Substitutions in a nanobody against a Moraxellaceae polyisoprenoid-binding protein

The target is a polyisoprenoid-binding protein from Moraxellaceae.

Target sequence: MLNLNGSKGALTVLSLVAVLATTSASAAPIDSAKSTVSATGKQLGVPVTGQFKKITGDVTFNPAQLAQSTAKVEIDVASYDMGMADYNKNVTGPEWFDAAKFPKASFVSTGIKAAGAGFTVTGKFTLKGRVQNVSFPVSVKTEGANQVFDGVLQVKRTAFGVGSGDWADTSVVADDVTIKFHIVAPAKK

Starting nanobody, numbered sequentially along the chain: QVQLVESGGGSVQAGGSLRLSCAASGNVSSLLVMGWFRQGPGKEREGVASILIKTGKTYYTDSVKGRFTISQDNAKNTIYLQMNSLKPEDTAMYFCAGVVFFISDFLDPDEYEYWGRGTQVTVSS

The predicted pose of the binder on its target:
């Protein structure tokens, strides 16, 4: 009835140790308090930098599945801070950001590709009601429960109509603006 | 920091001329816009003329167009106001002002950061 020695062939039962961690990169909200976006332009060759204080959005990043990875970033333009109230007032005014009419700037990714040790991110950057396609390198690292995205993006301010009238003269205020970002989002979801 | 020092004020008969000078010192390479402002007796300070330093473009209040000319000597970090066909209503303390950032109204005194002490212009009738 019970033949324990003859049942050795029943050890075809596989003990599954499923160590499959399902790492699904779902949309994770940007941590506004830990994230920074700064812009540096040049005025008569002198760097002038401000920082956007209110940054929101969602990031889905899976390096094993870049085709499903996305980034959506939104910036409150009126949160731009140069450390001086009169400067903040002027740069958010109609000739520059025109924050009253265009309160948000945004970036929406359209593609993410591996590029050496990092990634190239492509997408649509909207500022002052104008859209430009942009492509820029991003480095990504894990810090505890967070993913951290660092990069530098160059844009032409005149392509967005930023600095109009007499300020459209690029010999006074350079056309190139360097955007540096540090975006923190939870690594889960 | 920028310091501004005006000179060239004085008294003159109506129809006469004066030339004001404003010498800038300190961090003058950062100056984007300089201008002349005036405050008459019992009046608010008002813009007279201004100049965008890099391009030389000028702006004038309507009441001085054709009579006053703003100019610059960048080698001396100095702007000038040539005032011709002076009228008694041009009597005021004239101030030099400067700013190191973008502005939208070149004749609005509230947009300027650095100010001289002023020089008196008196036009007798």
């Amino acid at each position: 009835m019970l033949n324990l020695n003859g049942s050795k062939g029943a050890l075809t039962v596989l003990s599954l140790v499923a160590v499959l961690a399902t790492t699904s990169a779902s949309a994770a909200p940007i941590d506004s308090a830990k994230s920074t976006v700064s812009a540096t332009g040049k005025q008569l060759g002198v760097p002038v930098t401000g920082q956007f204080k209110k940054i929101t959005g969602d990031v889905t990043f899976n390096p094993a599945q870049l085709a499903q990875s996305t980034a959506k970033v939104e910036i409150d333009v009126a949160s731009y801070d140069m450390g001086m109230a009169d400067y903040n007032k002027n740069v958010t005014g109609p000739e520059w950001f025109d924050a009253a009419k265009f309160p948000k700037a945004s970036f929406v990714s359209t593609g993410i590709k591996a590029a050496g040790a990092g990634f190239t991110v492509t997408g649509k950057f909207t500022l002052k009601g104008r859209v430009q396609n942009v492509s820029f390198p991003v480095s990504v690292k894990t810090e505890g429960a967070n993913q951290v995205f660092d990069g530098v993006l160059q844009v032409k301010r005149t392509a967005f109509g930023v600095g109009s009238g007499d300020w459209a003269d690029t010999s006074v205020v350079a056309d190139d603006v360097t955007i540096k970002f540090h975006i923190v989002a939870p690594a889960k979801k | 920091q920028v310091q501004l020092v005006e000179s060239g004020g004085g008294s003159v008969q109506a129809g006469g001329s004066l030339r004001l000078s404003c010498a800038a010192s300190g961090n003058v390479s950062s100056l984007l816009v300089m201008g002349w402002f005036r405050q008459g007796p019992g009046k608010e300070r008002e813009g007279v003329a201004s100049i965008l330093i890099k391009t030389g473009k000028t702006y004038y209040t309507d009441s001085v167009k054709g009579r006053f000319t703003i100019s610059q000597d960048n080698a001396k970090n100095t702007i000038y106001l040539q005032m011709n066909s002076l009228k008694p209503e041009d009597t005021a303390m004239y101030f030099c002002a400067g700013v190191v950032f973008f502005i939208s109204d070149f004749l609005d005194p509230d947009e300027y950061e650095y100010w001289g002490r002023g020089t008196q212009v008196t036009v007798s009738s």

All structures and binding effects described here are inferred by computation, not observed in experiments.

The starting nanobody is the first incumbent, the best design so far. Design 1 applies Ser29Arg in its CDR1, where the serine only grazes the target's Leu44. No effect on affinity is expected. Arginine makes the same faint contact, so its charge seems to find no use, and the incumbent stays.

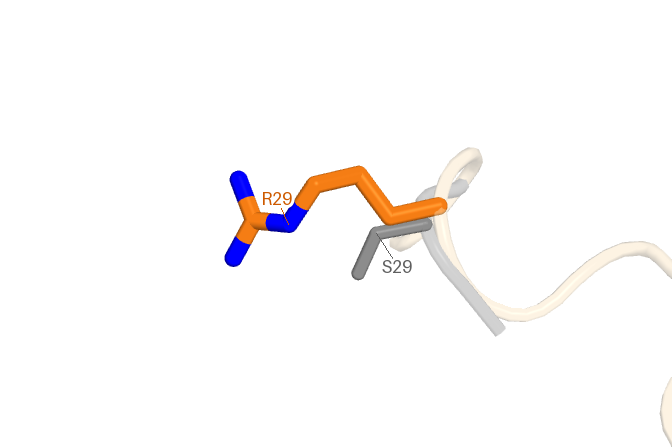
Ser29Arg, with the old side chain gray and the new one orange; target residues, blue in the close-ups, are too distant to appear here. Each close-up shows one of several predicted models, with close polar atoms joined by dashes; the text counts only contacts that most of the models share.

Design 2 tries Leu32Phe, replacing a CDR1 leucine that rests against the target's Gln43, Leu44 and Trp167. Predicted affinity goes down. The complex cannot be modelled reliably, but a rigid ring may be too bulky for the space leucine fills. Leucine is kept.

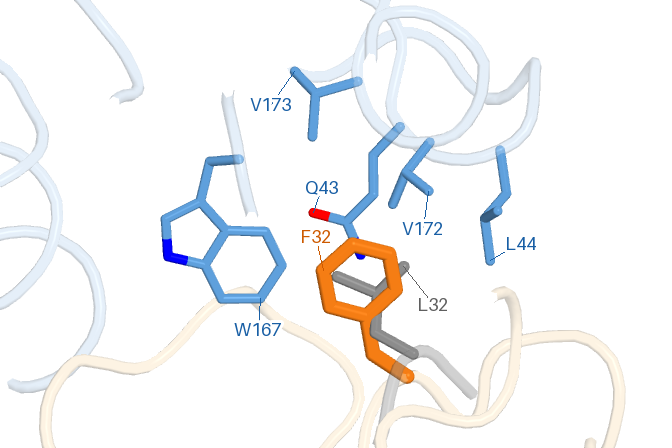
Leu32Phe among the target's Gln43, Leu44, Trp167, Val172 and Val173.

Design 3 puts Ser29Trp at the position that skims the target's Leu44. With it in place, the binder is predicted to match the incumbent. Tryptophan also brushes the target's Val46, probably burying too little surface to matter. Serine remains.

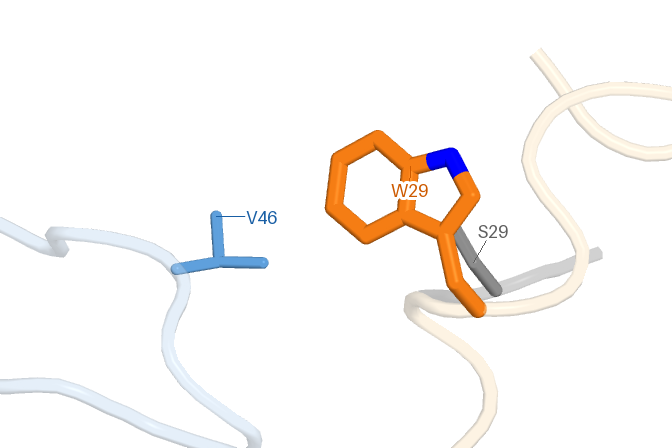
Ser29Trp near the target's Val46.

Design 4 combines Leu32Tyr/Lys57Arg/Ser104Ala. Leu32 touches the target's Gln43, Leu44 and Trp167, Lys57 in CDR2 forms a salt bridge with its Asp166, and Ser104 in CDR3 just reaches its Glu95. Once these substitutions are in the sequence, affinity is expected to be much lower, and they are dropped. No dependable pose emerges. The tyrosine is a suspect given design 2, although its effect is not isolated.

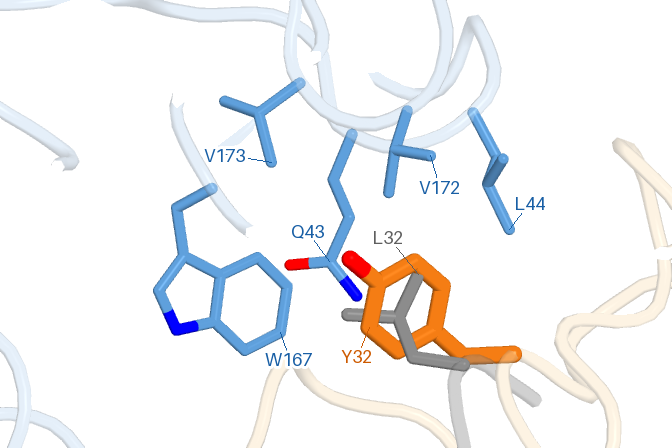
Leu32Tyr with the target's Gln43, Leu44, Trp167, Val172 and Val173.

Design 5 pairs Leu32Ser/Glu113Tyr. Leu32 lies against the target's Gln43, Leu44 and Trp167, while Glu113 in CDR3 leans on and hydrogen-bonds to its Tyr87. Placed in the incumbent, the pair shifts predicted binding very unfavorably and is discarded. The binding geometry is uncertain. Serine gives up nonpolar surface and tyrosine removes a charged hydrogen-bond acceptor, so either could contribute.

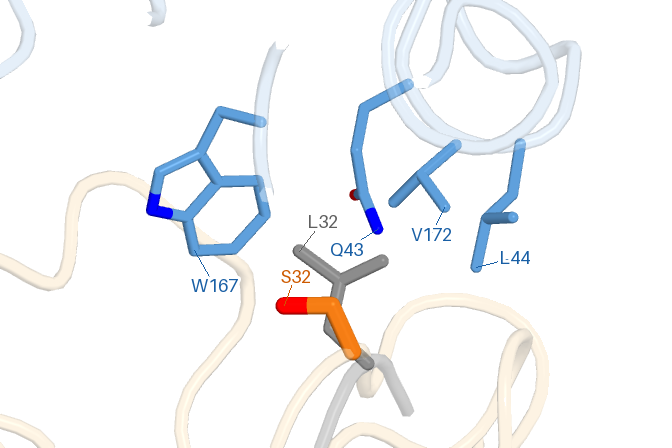
Leu32Ser with the target's Gln43, Leu44, Trp167 and Val172.

Design 6 makes Phe102His/Phe106Val in CDR3. The Phe102 ring meets the target's Gln43, Trp96, Trp167 and Val173, and its backbone hydrogen-bonds to the target's Asn90. Phe106 also touches Trp167. Against the incumbent, the computed outcome is strongly negative for binding. No trustworthy pose is found, but a more polar ring and a smaller side chain could both weaken the nonpolar cover around Trp167. Neither is retained.

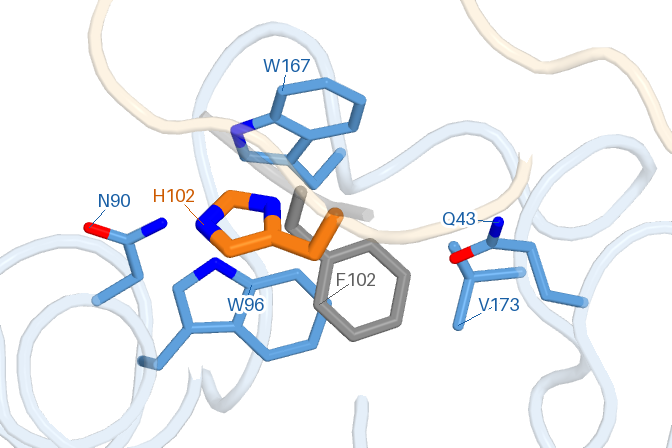
Phe102His with the target's Gln43, Asn90, Trp96, Trp167 and Val173.

Design 7 introduces Ile53Pro at a CDR2 position with no persistent target contact. The predicted effect on affinity is beneficial, and this becomes the incumbent. Proline does not engage the target either, though the binder's Phe102 gains side-chain contact with the target's Asn90 and leaves its Val173. The contacts do not clearly explain the gain. Proline restricts the backbone and may hold CDR2 in a useful shape.

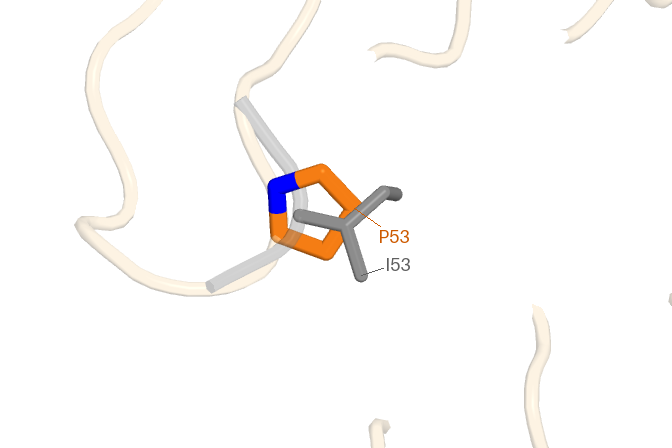
Ile53Pro, with no target residue near enough to draw.

Design 8 tests Phe101Val, replacing a CDR3 ring that lies against the target's Met82 and Tyr87. Predicted affinity falls sharply, so phenylalanine stays. Valine keeps Tyr87 but loses Met82. The binder's Phe102 changes partners, its Leu52 leaves the target's Trp167, and its Glu111 loses a hydrogen bond to the target's Asn90. The large ring probably both fills this nonpolar patch and steadies the wider interface.

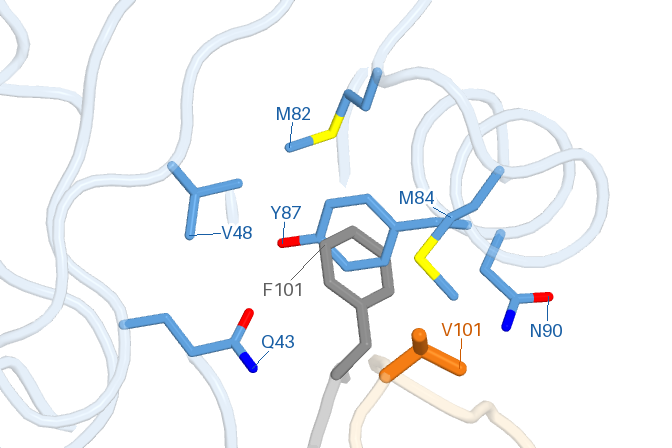
Phe101Val with the target's Gln43, Val48, Met82, Met84, Tyr87 and Asn90.

Design 9 joins Leu32Arg/Val100Asn. Leu32 now touches the target's Leu44, Trp167 and Val172, and Val100 in CDR3 makes a backbone hydrogen bond to its Gln43. With both substitutions in place, the binder is predicted to underperform the incumbent badly, and neither is kept. Its placement is unresolved. A charge among nonpolar neighbors is plausibly costly, while asparagine could alter the loop even though it retains the backbone groups.

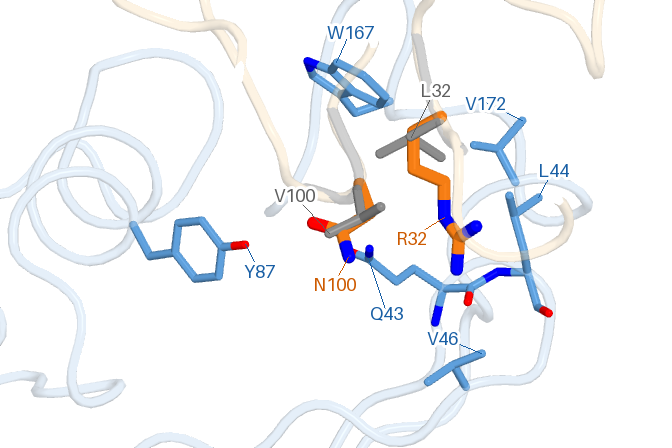
Leu32Arg/Val100Asn laid onto the incumbent's pose, with the target's Gln43, Leu44, Val46, Tyr87, Trp167 and Val172.

Design 10 carries Ser29Met/Leu32Tyr. Ser29 lightly contacts the target's Leu44, and Leu32 nestles against its Leu44, Trp167 and Val172. With this pair in the sequence, expected affinity is far lower, and the incumbent stands. The model settles on no reliable arrangement. Position 29 has accepted large residues before, so crowding by the tyrosine is the likelier cause.

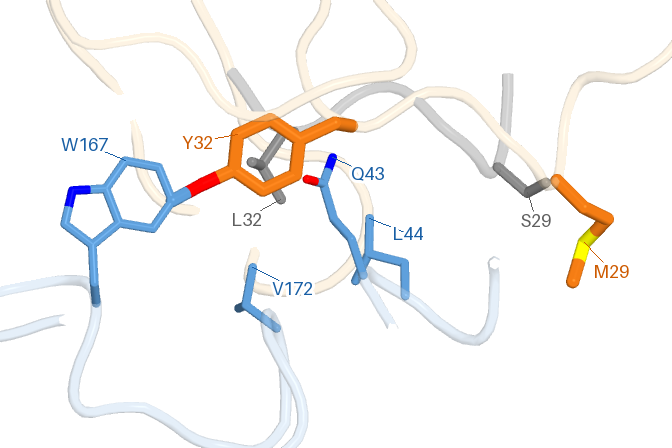
Ser29Met/Leu32Tyr with the target's Gln43, Leu44, Trp167 and Val172.

Design 11 makes Phe102Tyr/Asp110Glu in CDR3. Phe102 contacts the target's Asn90, Val91, Trp96 and Trp167 and keeps its backbone bond to Asn90, while Asp110 grazes the target's Asp86. In the incumbent, these substitutions shift computed binding steeply downward, and both are dropped. The pose is again uncertain. The added hydroxyl may fit poorly beside the tryptophans, or the longer acid may come too close to Asp86.

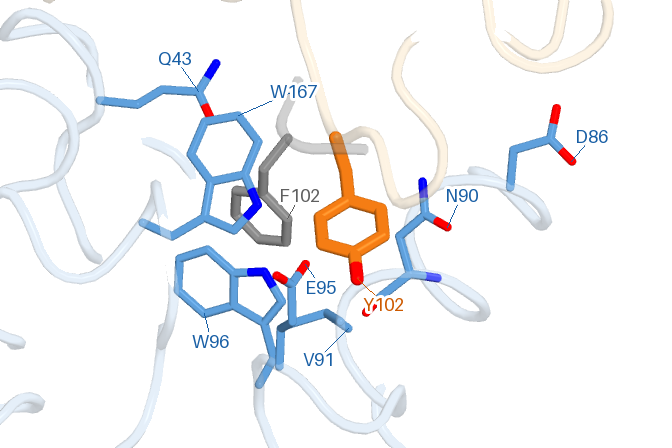
Phe102Tyr laid onto the incumbent's pose, with the target's Gln43, Asp86, Asn90, Val91, Glu95, Trp96 and Trp167.

Design 12 tries Lys54Val/Phe101Asn. Lys54 in CDR2 lies along the target's Leu44, Ser171 and Val172, and Phe101 covers its Met82 and Tyr87. The computed comparison with the incumbent is strongly negative for binding, so neither carries forward. Valine keeps the lysine's partners, whereas asparagine touches Tyr87 and Asn90 but loses Met82. As in design 8, the binder's Phe102 rearranges and its Leu52 leaves the target's Trp167, which points toward the missing ring without proving it responsible.

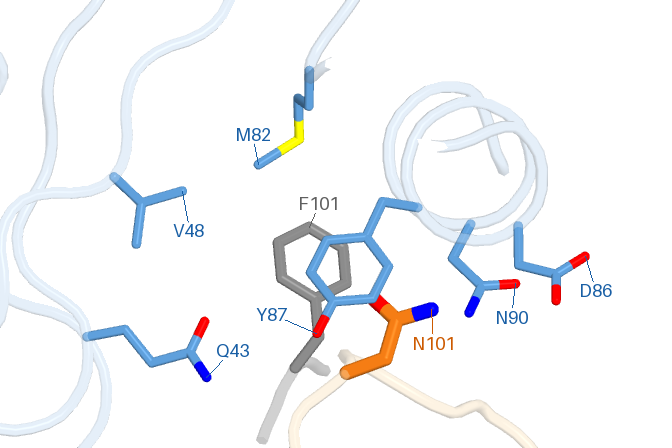
Phe101Asn with the target's Gln43, Val48, Met82, Asp86, Tyr87 and Asn90.

Design 13 combines Ser29Arg/Leu52Met/Phe102Pro. Ser29 skims the target's Leu44, Leu52 in CDR2 touches its Asp166 and Trp167, and Phe102 sits against its Asn90, Val91, Trp96 and Trp167. The expected effect on affinity is beneficial, and all three enter the incumbent.

Arginine brushes the target's Leu44, Gly45 and Val46, and methionine contacts its Trp167 and Val172. Proline preserves both the tryptophan contacts and the backbone bond to Asn90. Elsewhere, the binder's Phe101 reaches Asn90, its Ser104 hydrogen-bonds to the target's Glu95, and its Glu111 loses the bond to Asn90. Proline may stiffen CDR3 while still offering a nonpolar ring, and flexible methionine may fit its neighbors better. Neither can be credited alone, although Ser29Arg was neutral by itself earlier.

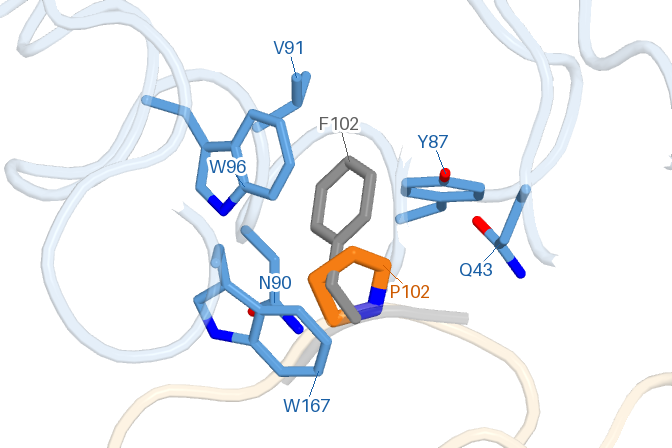
Phe102Pro with the target's Gln43, Tyr87, Asn90, Val91, Trp96 and Trp167.

Design 14 brings Leu107Asn/Glu113Asp to CDR3. Leu107 has no lasting target contact, and Glu113 now only brushes the target's Met84. Predicted affinity goes up, making this the incumbent. Asn107 stays clear of the target, while Asp113 hydrogen-bonds to its Tyr87. The binder's Glu111 regains its bond to Asn90 and Met52 reaches Asp166, while contacts from Phe101 to Asn90, Ser104 to Glu95 and Phe106 to Asp166 disappear. The shorter acid may suit Tyr87, or asparagine may favor a useful loop shape; the design does not separate them.

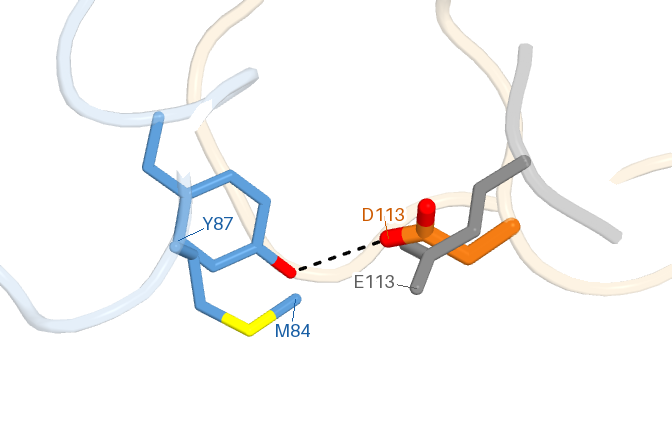
Glu113Asp with the target's Met84 and Tyr87.

Design 15 makes Leu31Ile in CDR1, where leucine has only glancing contact with the target's Leu44. With isoleucine in place, the binder appears to match the incumbent in predicted affinity. The contact remains marginal, so moving the side-chain branch probably matters little. Leucine stays.

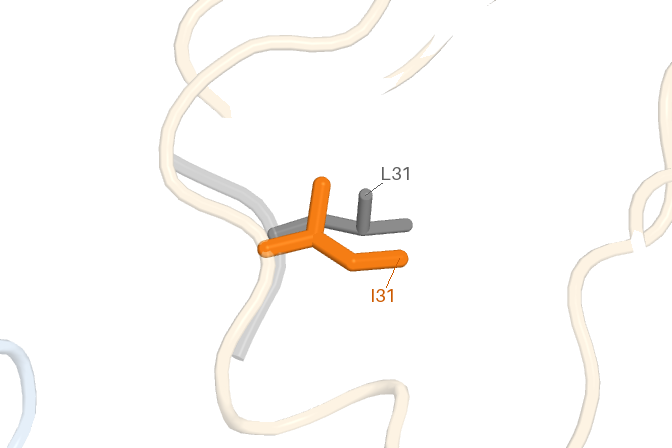
Leu31Ile, with no target residue within drawing distance.

Design 16 pairs Phe106Leu/Glu111Asn in CDR3. Phe106 rests on the target's Trp167, and Glu111 hydrogen-bonds to its Asn90. Once both substitutions are present, affinity is predicted to be much lower, and the pair is rejected. Neither smaller residue holds a target contact, probably for lack of reach. New contacts to Asn90 from the binder's Phe101 and Ser104 backbone apparently fail to compensate.

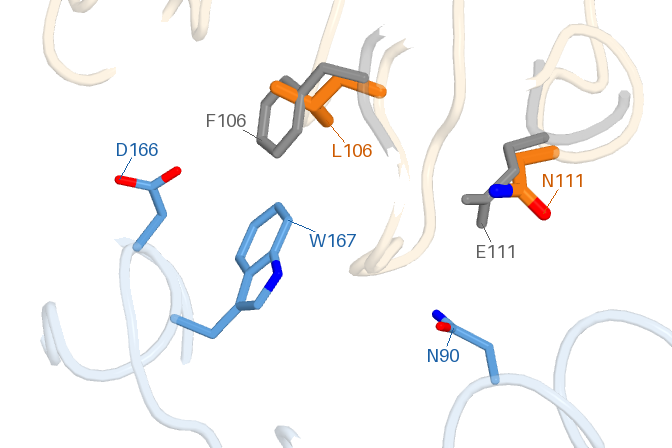
Phe106Leu/Glu111Asn with the target's Asn90, Asp166 and Trp167.

Design 17 applies Glu111Gln alone, changing the acid that hydrogen-bonds to the target's Asn90. Placed in the incumbent, it leaves predicted binding about where it was, and glutamate is kept. Glutamine only grazes Asn90, so the bond and the charge seem dispensable. This makes Phe106Leu the stronger suspect in design 16, although asparagine is shorter than glutamine and could behave differently.

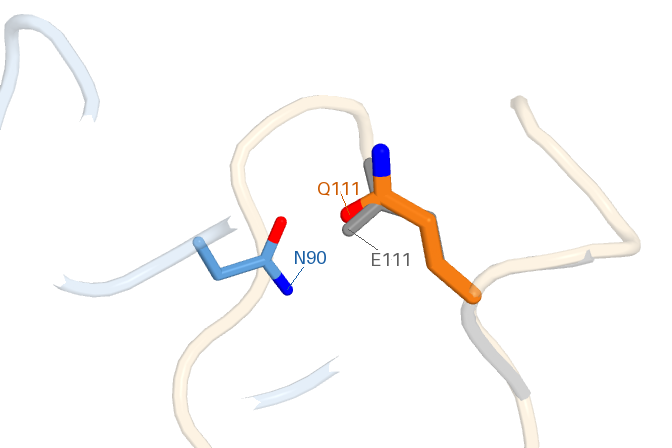
Glu111Gln beside the target's Asn90.

Design 18 restores two starting residues through Pro102Phe/Asp113Glu. Pro102 touches the target's Trp96 and Trp167 and bonds through its backbone to Asn90, while Asp113 hydrogen-bonds to the target's Tyr87. Compared with the incumbent, the computed outcome is negative for binding, so both reversions are dropped. The hydrogen bonds survive, phenylalanine adds contact with Asn90 and Val91, and glutamate leans on Tyr87. The contacts therefore do not explain the loss. Loop rigidity or the acid's shorter reach may matter more than added surface.

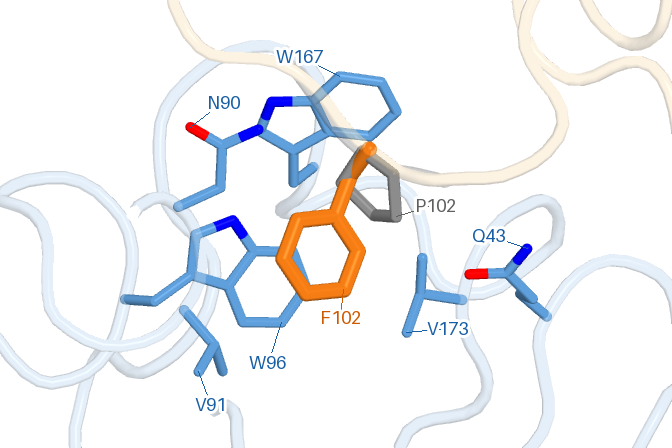
Pro102Phe with the target's Gln43, Asn90, Val91, Trp96, Trp167 and Val173.

The best design overall is design 14, which carries Ser29Arg/Leu52Met/Ile53Pro/Phe102Pro/Leu107Asn/Glu113Asp. It is predicted to bind far better than the starting nanobody, and its interface is modelled with confidence.

Final sequence: QVQLVESGGGSVQAGGSLRLSCAASGNVRSLLVMGWFRQGPGKEREGVASIMPKTGKTYYTDSVKGRFTISQDNAKNTIYLQMNSLKPEDTAMYFCAGVVFPISDFNDPDEYDYWGRGTQVTVSS

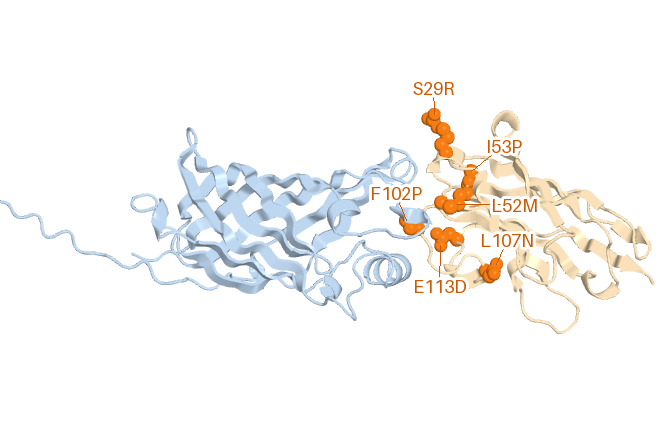
The final complex, with the target pale blue, the binder pale orange and the side chains that differ from the start shown as orange spheres.

The predictions favor a binder that surrounds the target's Trp167 with nonpolar side chains, here Leu32, Val33, Met52, Pro102 and Phe106. Position 32 appears to need a medium-sized aliphatic residue, and position 101 a large ring across the target's Met82 and Tyr87. An aromatic ring is also the safer choice at 106. Proline is favored at 53, without touching the target, and at 102, where the evidence comes only from combined substitutions.

Polar contacts frame this core. The binder's backbone at 100, 102 and 103 hydrogen-bonds to the target's Gln43, Asn90 and Trp167, respectively. Its Lys57 and Tyr59 engage the target's Asp166, its Lys54 lies along Leu44, Ser171 and Val172, and a short acid at 113 pairs with Tyr87. Positions 29 and 31 tolerate the changes tried, as 111 tolerates glutamine. The predictions argue most directly against an aromatic residue at 32 or a small one at 101. Less directly, they discourage polar or charged residues at 32, polar aromatics at 102 and smaller side chains at 106.